The target is a bacterial HTH arsR-type domain-containing protein, or possibly one domain of it. The starting design is a helical minibinder of 91 residues, and the prediction cannot settle on how it sits against the target.

Target sequence: MAVKLKALADPVRLRLFSAIASHAGGEACVCDVSAGLEVSQPTVSHHLKVLRDAGLLTSERRASWVYYAVVPDALASLSVLLGAVADTVGLPA

Starting design: SKIMDMIARLEVKARRIFRILTSGSKVSPMLIGVSIPLRYIRNLLNDFKVGYIAGRSIYSDDELEEILEALGEVFDVLEKEVKKKKRRVNQ

This is the structural model for those sequences.
């Protein structure tokens, strides 16, 4: 738990995690989540690996791209986050 | 207790951040994106509080302290990002 929360204690990593969790299908490639960020794709890739190594994301290579997805049980008792991955547009708070 | 004091301080931080997110008329896509983790983290903090009070926590006091410290770091990042984005929108 603490290791995962510390991995989220960075402004870039927090934005990336939230973007992937909100993405349709619960997965995204580097190009999908780097839009609007003022950091290079190599920097984004580094942050995604930090989140993966903490157990918050999984990765899968599909042809020439690597896709990252939120681990559904990454933070136990996280029913709200799981709802966000399942497309929570319009869900109540 | 130390755990309850830490929880109370985090509850204040969470309420402050939530008020900032809900009080403005202009919200950037980044601010919308951080609201999901804030609601999650607020619910998680309440779950720790209820479980600790009931004596049903699956974590030792030392583990809870580490978790609550890390959670505080996340709230500090969220607050800085929320304040920074609100300032840019209002300018």
């Amino acid at each position: 738990m603490a290791v995962k929360l510390k991995a989220l204690a960075d402004p870039v990593r927090l934005r990336l995690f939230s973007a992937i969790a909100s993405h349709a299908g619960g997965e995204a490639c580097v190009c999908d989540v780097s839009a609007g960020l003022e950091v290079s794709q190599p920097t984004v890739s580094h942050h995604l690996k930090v989140l993966r190594d903490a157990g918050l994301l999984t990765s899968e290579r599909r042809a020439s791209w690597v896709y990252y997805a939120v681990v559904p049980d990454a933070l136990a008792s996280l029913s709200v986050l799981l709802g966000a991955v399942a497309d929570t547009v319009g869900l109540p708070a | 207790s130390k755990i309850m004091d830490m929880i109370a301080r985090l509850e204040v931080k969470a309420r402050r951040i939530f008020r900032i997110l809900t009080s403005g008329s202009k919200v950037s896509p980044m601010l919308i994106g951080v609201s999901i983790p804030l609601r999650y983290i607020r619910n998680l903090l309440n779950d720790f509080k209820v479980g600790y009070i009931a004596g049903r926590s699956i974590y030792s006091d030392d583990e809870l302290e580490e978790i609550l410290e890390a959670l505080g770091e996340v709230f500090d990042v969220l607050e800085k990002e929320v304040k920074k984005k609100k300032r840019r929108v209002n300018q």

Every structure and outcome here reflects how a structure prediction model sees the interface, and none comes from a lab measurement. Each variant adds one mutation to the best design so far, called the template, and is compared with it.

## Position 48

Problem: What does F to L at position 48, in the binder's second helix, do?

Solution: Predicted affinity rises, and this variant becomes the template. L48 has no consistent contact with the target, so direct contacts do not explain the gain. The smaller side chain may help the binder's own helices fit together.

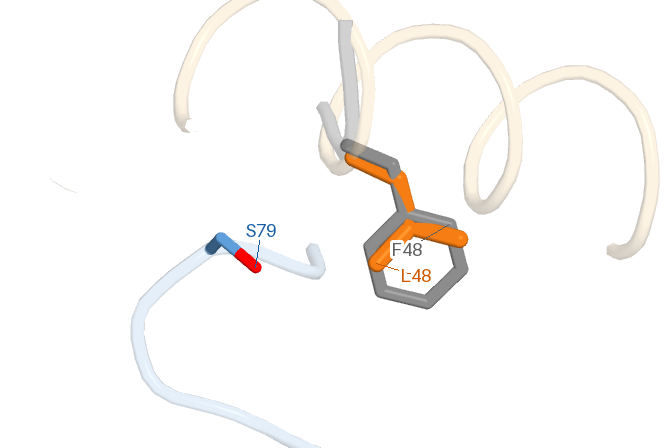
F to L at position 48 near target S79, with the old binder overlaid on the new pose, the old side chain gray, the new one orange and the target residue blue. Throughout, dashed lines are the polar contacts of just the one model drawn; the text counts only contacts that most of the models share.

## Position 39

Problem: How does R to G at position 39, in the same helix, fare?

Solution: The prediction is about level, and the template stays. Neither residue holds a contact with the target, which suggests that the interface does not depend on this side chain.

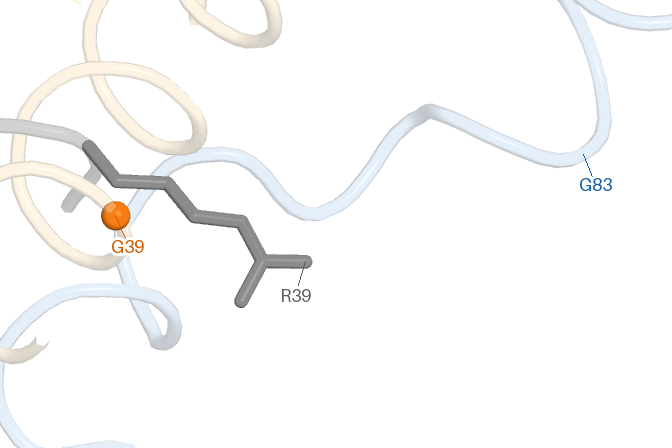
R to G at position 39, with target G83.

## Position 85

Problem: What follows from K to E at position 85, a charge reversal in the third helix?

Solution: Predicted affinity rises sharply, and the mutation is kept. K85 has no stable target contact, while E85 grazes target R15. Binder I36 also settles against target A21, and binder P37 against target F17, although binder K84 now lies near the like charge of R15. A negative side chain probably suits the approach to this positive arginine, helping the wider interface to seat.

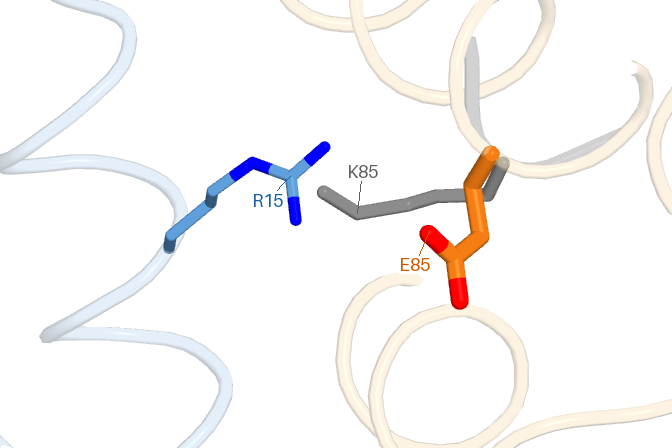
K to E at position 85 beside target R15, with the old binder overlaid on the new pose.

## Position 33

Problem: What happens when G to L at position 33 adds a side chain to the second helix?

Solution: The variant comes out behind in the prediction and is dropped. G33 only brushes target S18 and S22. L33 rests against S18 and makes a backbone hydrogen bond to it, but binder I36 loses target A21, and binder P37 loses target F17 and S18. The added bulk may prop the helix away from the surface.

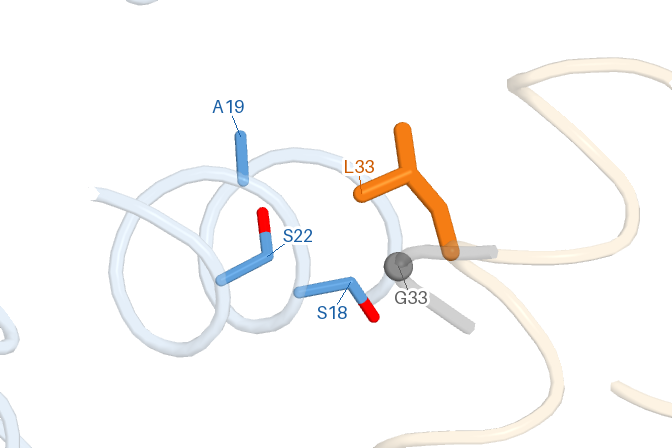
G to L at position 33, with target S18, A19 and S22.

## Position 57

Problem: Does S to L at position 57, in a binder loop, change anything?

Solution: Predicted affinity holds about steady, so S57 stays. Its faint contact with target S79 disappears, and leucine finds no lasting partner. Binder A70 also loses its packing against target K6, at no evident cost.

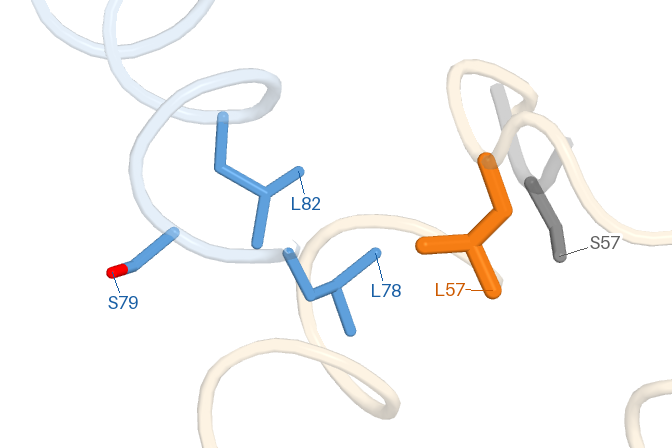
S to L at position 57, with target L78, S79 and L82.

## Position 41

Problem: What is the effect of I to E at position 41, in the second helix?

Solution: The mutation is expected to hurt, and the template keeps I41. Isoleucine lightly touches target L5 and L75, while glutamate lightly touches target L5 and L8. Leucines cannot compensate a charged group for the water it sheds, which probably explains the penalty.

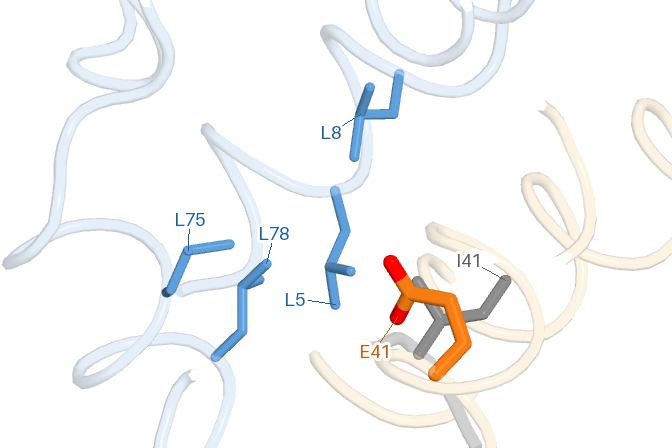
I to E at position 41, with target L5, L8, L75 and L78.

## Position 37

Problem: How does the design respond to P to T at position 37, within the second helix?

Solution: It is more likely to bind, by the model, and T37 joins the template. Proline lies against target L14, F17 and S18. Threonine keeps the F17 contact and hydrogen bonds to S18, which a proline side chain cannot do. That bond, and perhaps a more regular helix, may account for the gain. Elsewhere, binder E66 gains a salt bridge to target K6, binder A70 loses target A2 and K6, and binder K84 no longer sits close to target R15.

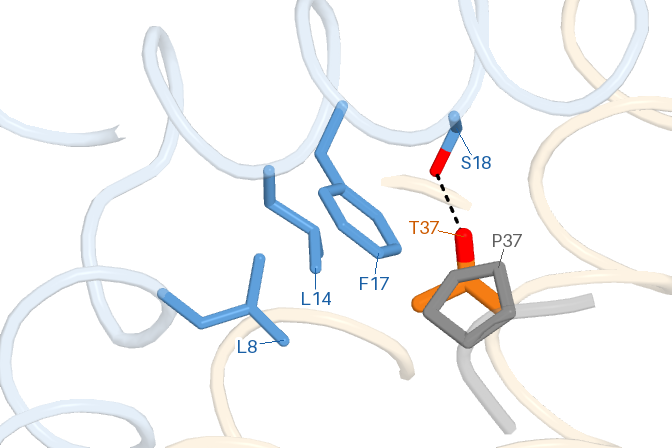
P to T at position 37, with target L8, L14, F17 and S18.

## Position 40

Problem: What comes of Y to V at position 40, in the second helix?

Solution: The prediction hardly moves, and Y40 remains. Tyrosine lies against target F17 and L75, whereas the shorter valine reaches only L75. A salt bridge appears between binder E85 and target R15 and may offset the lost ring contact.

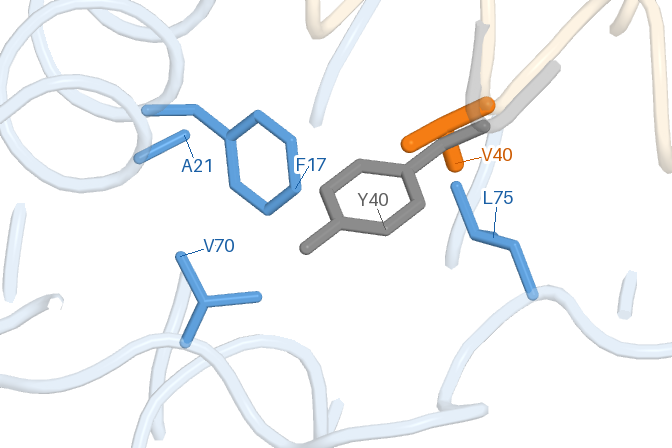
Y to V at position 40, with target F17, A21, V70 and L75.

## Position 77

Problem: Where does V to N at position 77, in the third helix, leave the design?

Solution: Predicted affinity falls, so V77 stays. Valine nestles among target A9, D10, P11 and L14. Asparagine trades this packing for a hydrogen bond to the backbone of A9, apparently a poor exchange. Binder Y40 gains target V70, but binder I36 loses target S22, binder E81 loses target P11, and binder K84 nears the like charge of target R15.

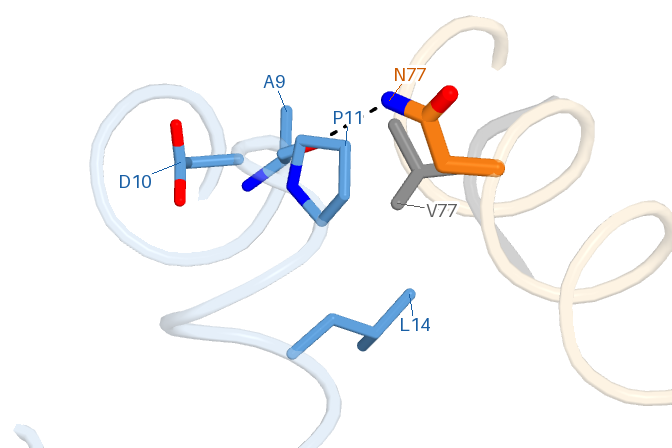
V to N at position 77, with target A9, D10, P11 and L14.

## Position 59

Problem: Does Y to I at position 59, in the binder's loop, matter?

Solution: The variant roughly ties in the prediction and is not kept. Tyrosine skims target M1, while isoleucine leans on target L82. Binder E81 adds a backbone hydrogen bond to target R15, and binder E85 a salt bridge to it. New contacts alone evidently do not guarantee a better prediction.

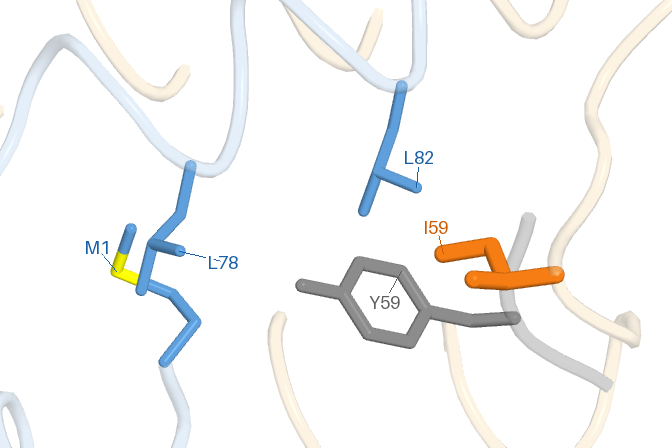
Y to I at position 59, with target M1, L78 and L82.

## Position 85, arginine

Problem: What does E to R at position 85 do?

Solution: By the model, the variant is less likely to bind, and E85 stays. Glutamate's light contact with target R15 is gone, and arginine makes no stable replacement. Binder E81 loses its salt bridge to R15 and its packing against target P11. Binder V77 loses target D10, though binder L44 gains target L75. As with lysine here, repulsion from R15 is a plausible cause.

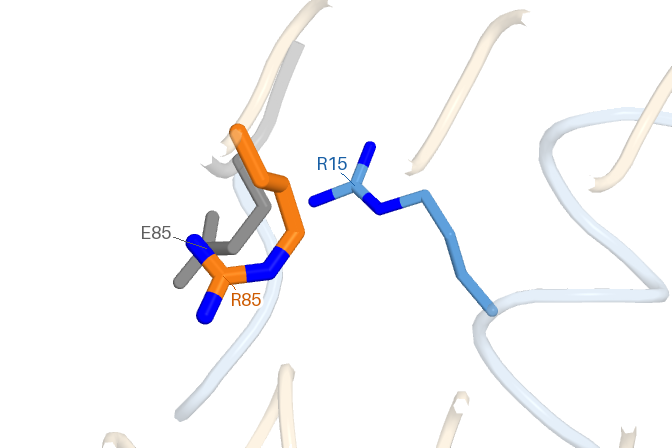
E to R at position 85, with target R15.

## Position 36

Problem: How does I to Q at position 36, in the second helix, compare?

Solution: Predicted affinity is little changed, and I36 remains. Isoleucine covers target A21 and S22, while glutamine keeps only A21. Target R15 gains a salt bridge from binder E85 but also has binder K84 nearby, effects that may partly cancel.

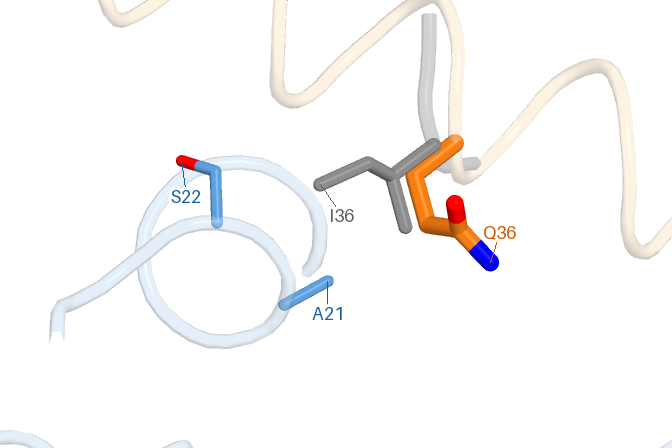
I to Q at position 36, with target A21 and S22.

## Position 73, tyrosine

Problem: What follows from E to Y at position 73, in the third helix?

Solution: The mutation is expected to be neutral and is left out. Both residues merely graze target A9, so the ring adds little. Elsewhere, binder E81 meets target L14, while binder E85 pairs with target R15 and binder K84 brings a like charge near it.

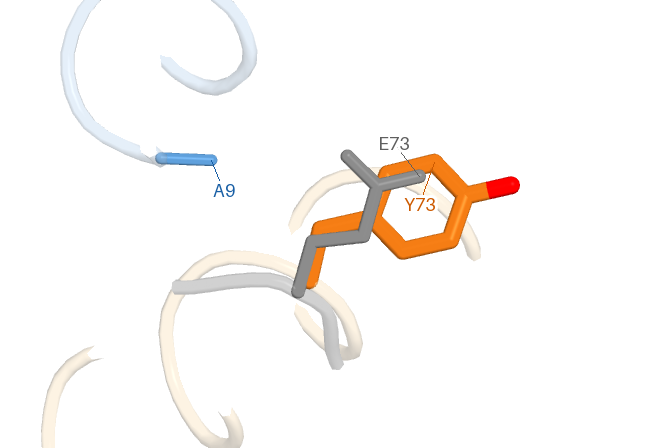
E to Y at position 73, with target A9.

## Position 34, alanine

Problem: What is the effect of V to A at position 34, in the second helix?

Solution: The prediction stays about even, and the template is unchanged. Either side chain makes only glancing contact with target S18, so trimming valine seems to sacrifice little. New contacts from binder Y40, I58 and E85 to target V70, S79 and R15, respectively, bring no clear benefit.

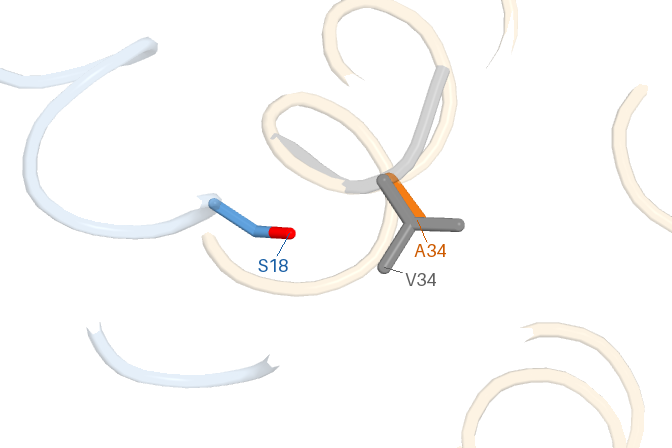
V to A at position 34, with target S18.

## Position 34, phenylalanine

Problem: What is the effect of V to F at position 34?

Solution: This variant comes out ahead in the prediction and becomes the template. Where valine scarcely reaches target S18, phenylalanine lies against both S18 and target R15. The ring probably spans a gap that valine and alanine leave open, and its flat face suits arginine. Binder Y40 also gains target V70, binder L44 gains target L75, and binder E81 makes a backbone hydrogen bond to R15.

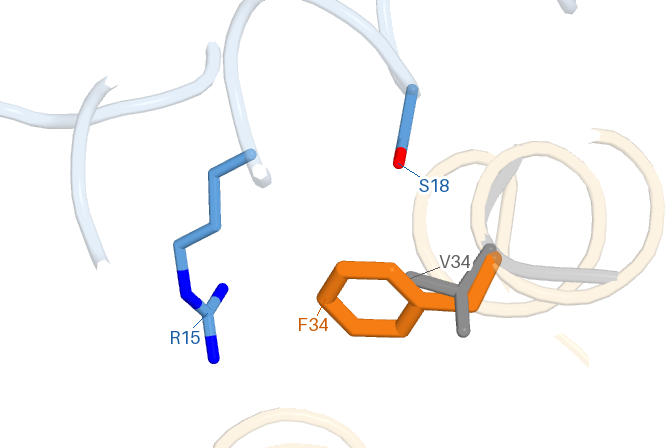
V to F at position 34, with target R15 and S18.

## Position 73, tryptophan

Problem: How does E to W at position 73 fare?

Solution: Predicted affinity is about the same, so E73 stays. Glutamate brushes target A9, while tryptophan rests on target K6. With tyrosine also neutral, this position appears to lie at a tolerant edge of the interface.

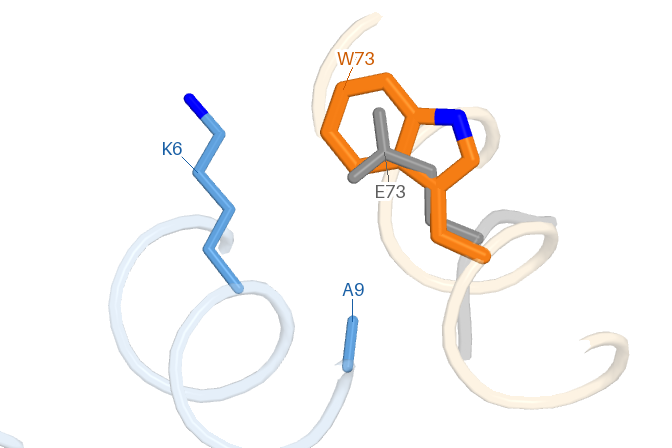
E to W at position 73, with target K6 and A9.

## Position 85, tryptophan

Problem: What happens with E to W at position 85?

Solution: Predicted affinity falls, and the template keeps E85. In this template, glutamate forms a salt bridge with target R15, which tryptophan only skims. Binder E81 loses its backbone hydrogen bond to R15, binder K84 draws near that arginine, and binder I36 loses target S22. Since lysine, arginine and tryptophan all trail glutamate, negative charge is probably what counts here.

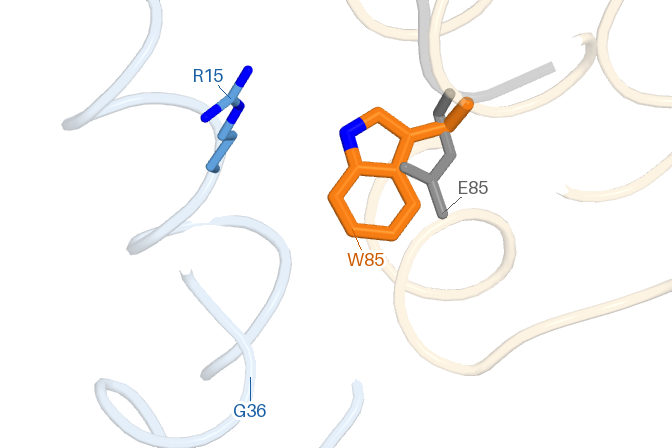
E to W at position 85, with target R15 and G36.

## The resulting design

The best design carries F to L at position 48, K to E at position 85, P to T at position 37 and V to F at position 34. It comes out far ahead of the start in the prediction, and its interface is modelled with confidence.

Final sequence: SKIMDMIARLEVKARRIFRILTSGSKVSPMLIGFSITLRYIRNLLNDLKVGYIAGRSIYSDDELEEILEALGEVFDVLEKEVKKEKRRVNQ

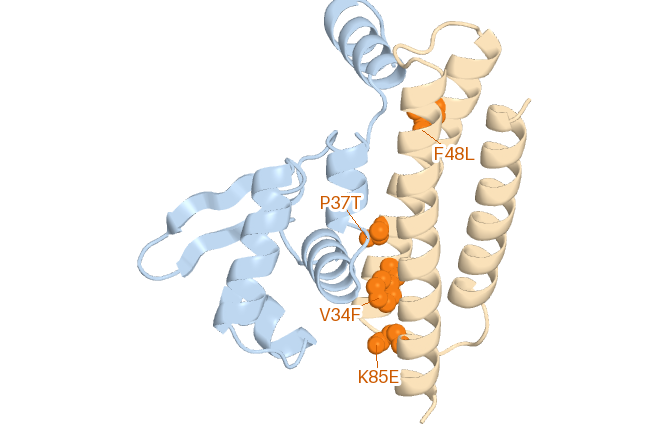
The whole final complex, with the target pale blue, the binder pale orange and the side chains that differ from the start as orange spheres.

## What this target wants

The predictions favor two binder helices laid across a largely nonpolar surface. On the second helix, binder I36 covers target A21 and S22, binder Y40 meets target F17 and V70, and binder L44 meets target M1, L5 and L75. On the third, binder I67, A70, L71 and V74 cover the target stretch from M1 to A9, while binder V77 and L78 extend the packing to target L14.

Around target R15 and S18, the predictions favor more specific chemistry: acidic side chains at binder positions 81 and 85 to pair with the arginine, an aromatic ring at 34 against both residues, and a small hydrogen-bonding side chain at 37 for the serine. Leucine is preferred to phenylalanine at 48, for reasons the contacts do not reveal.

Binder positions 36, 39, 40, 57, 59 and 73 tolerate the mutations tried. The predictions favor avoiding a bulky leucine at 33, a negative charge at 41 among the target's leucines, a polar replacement for valine at 77, and a positive or large aromatic side chain at 85.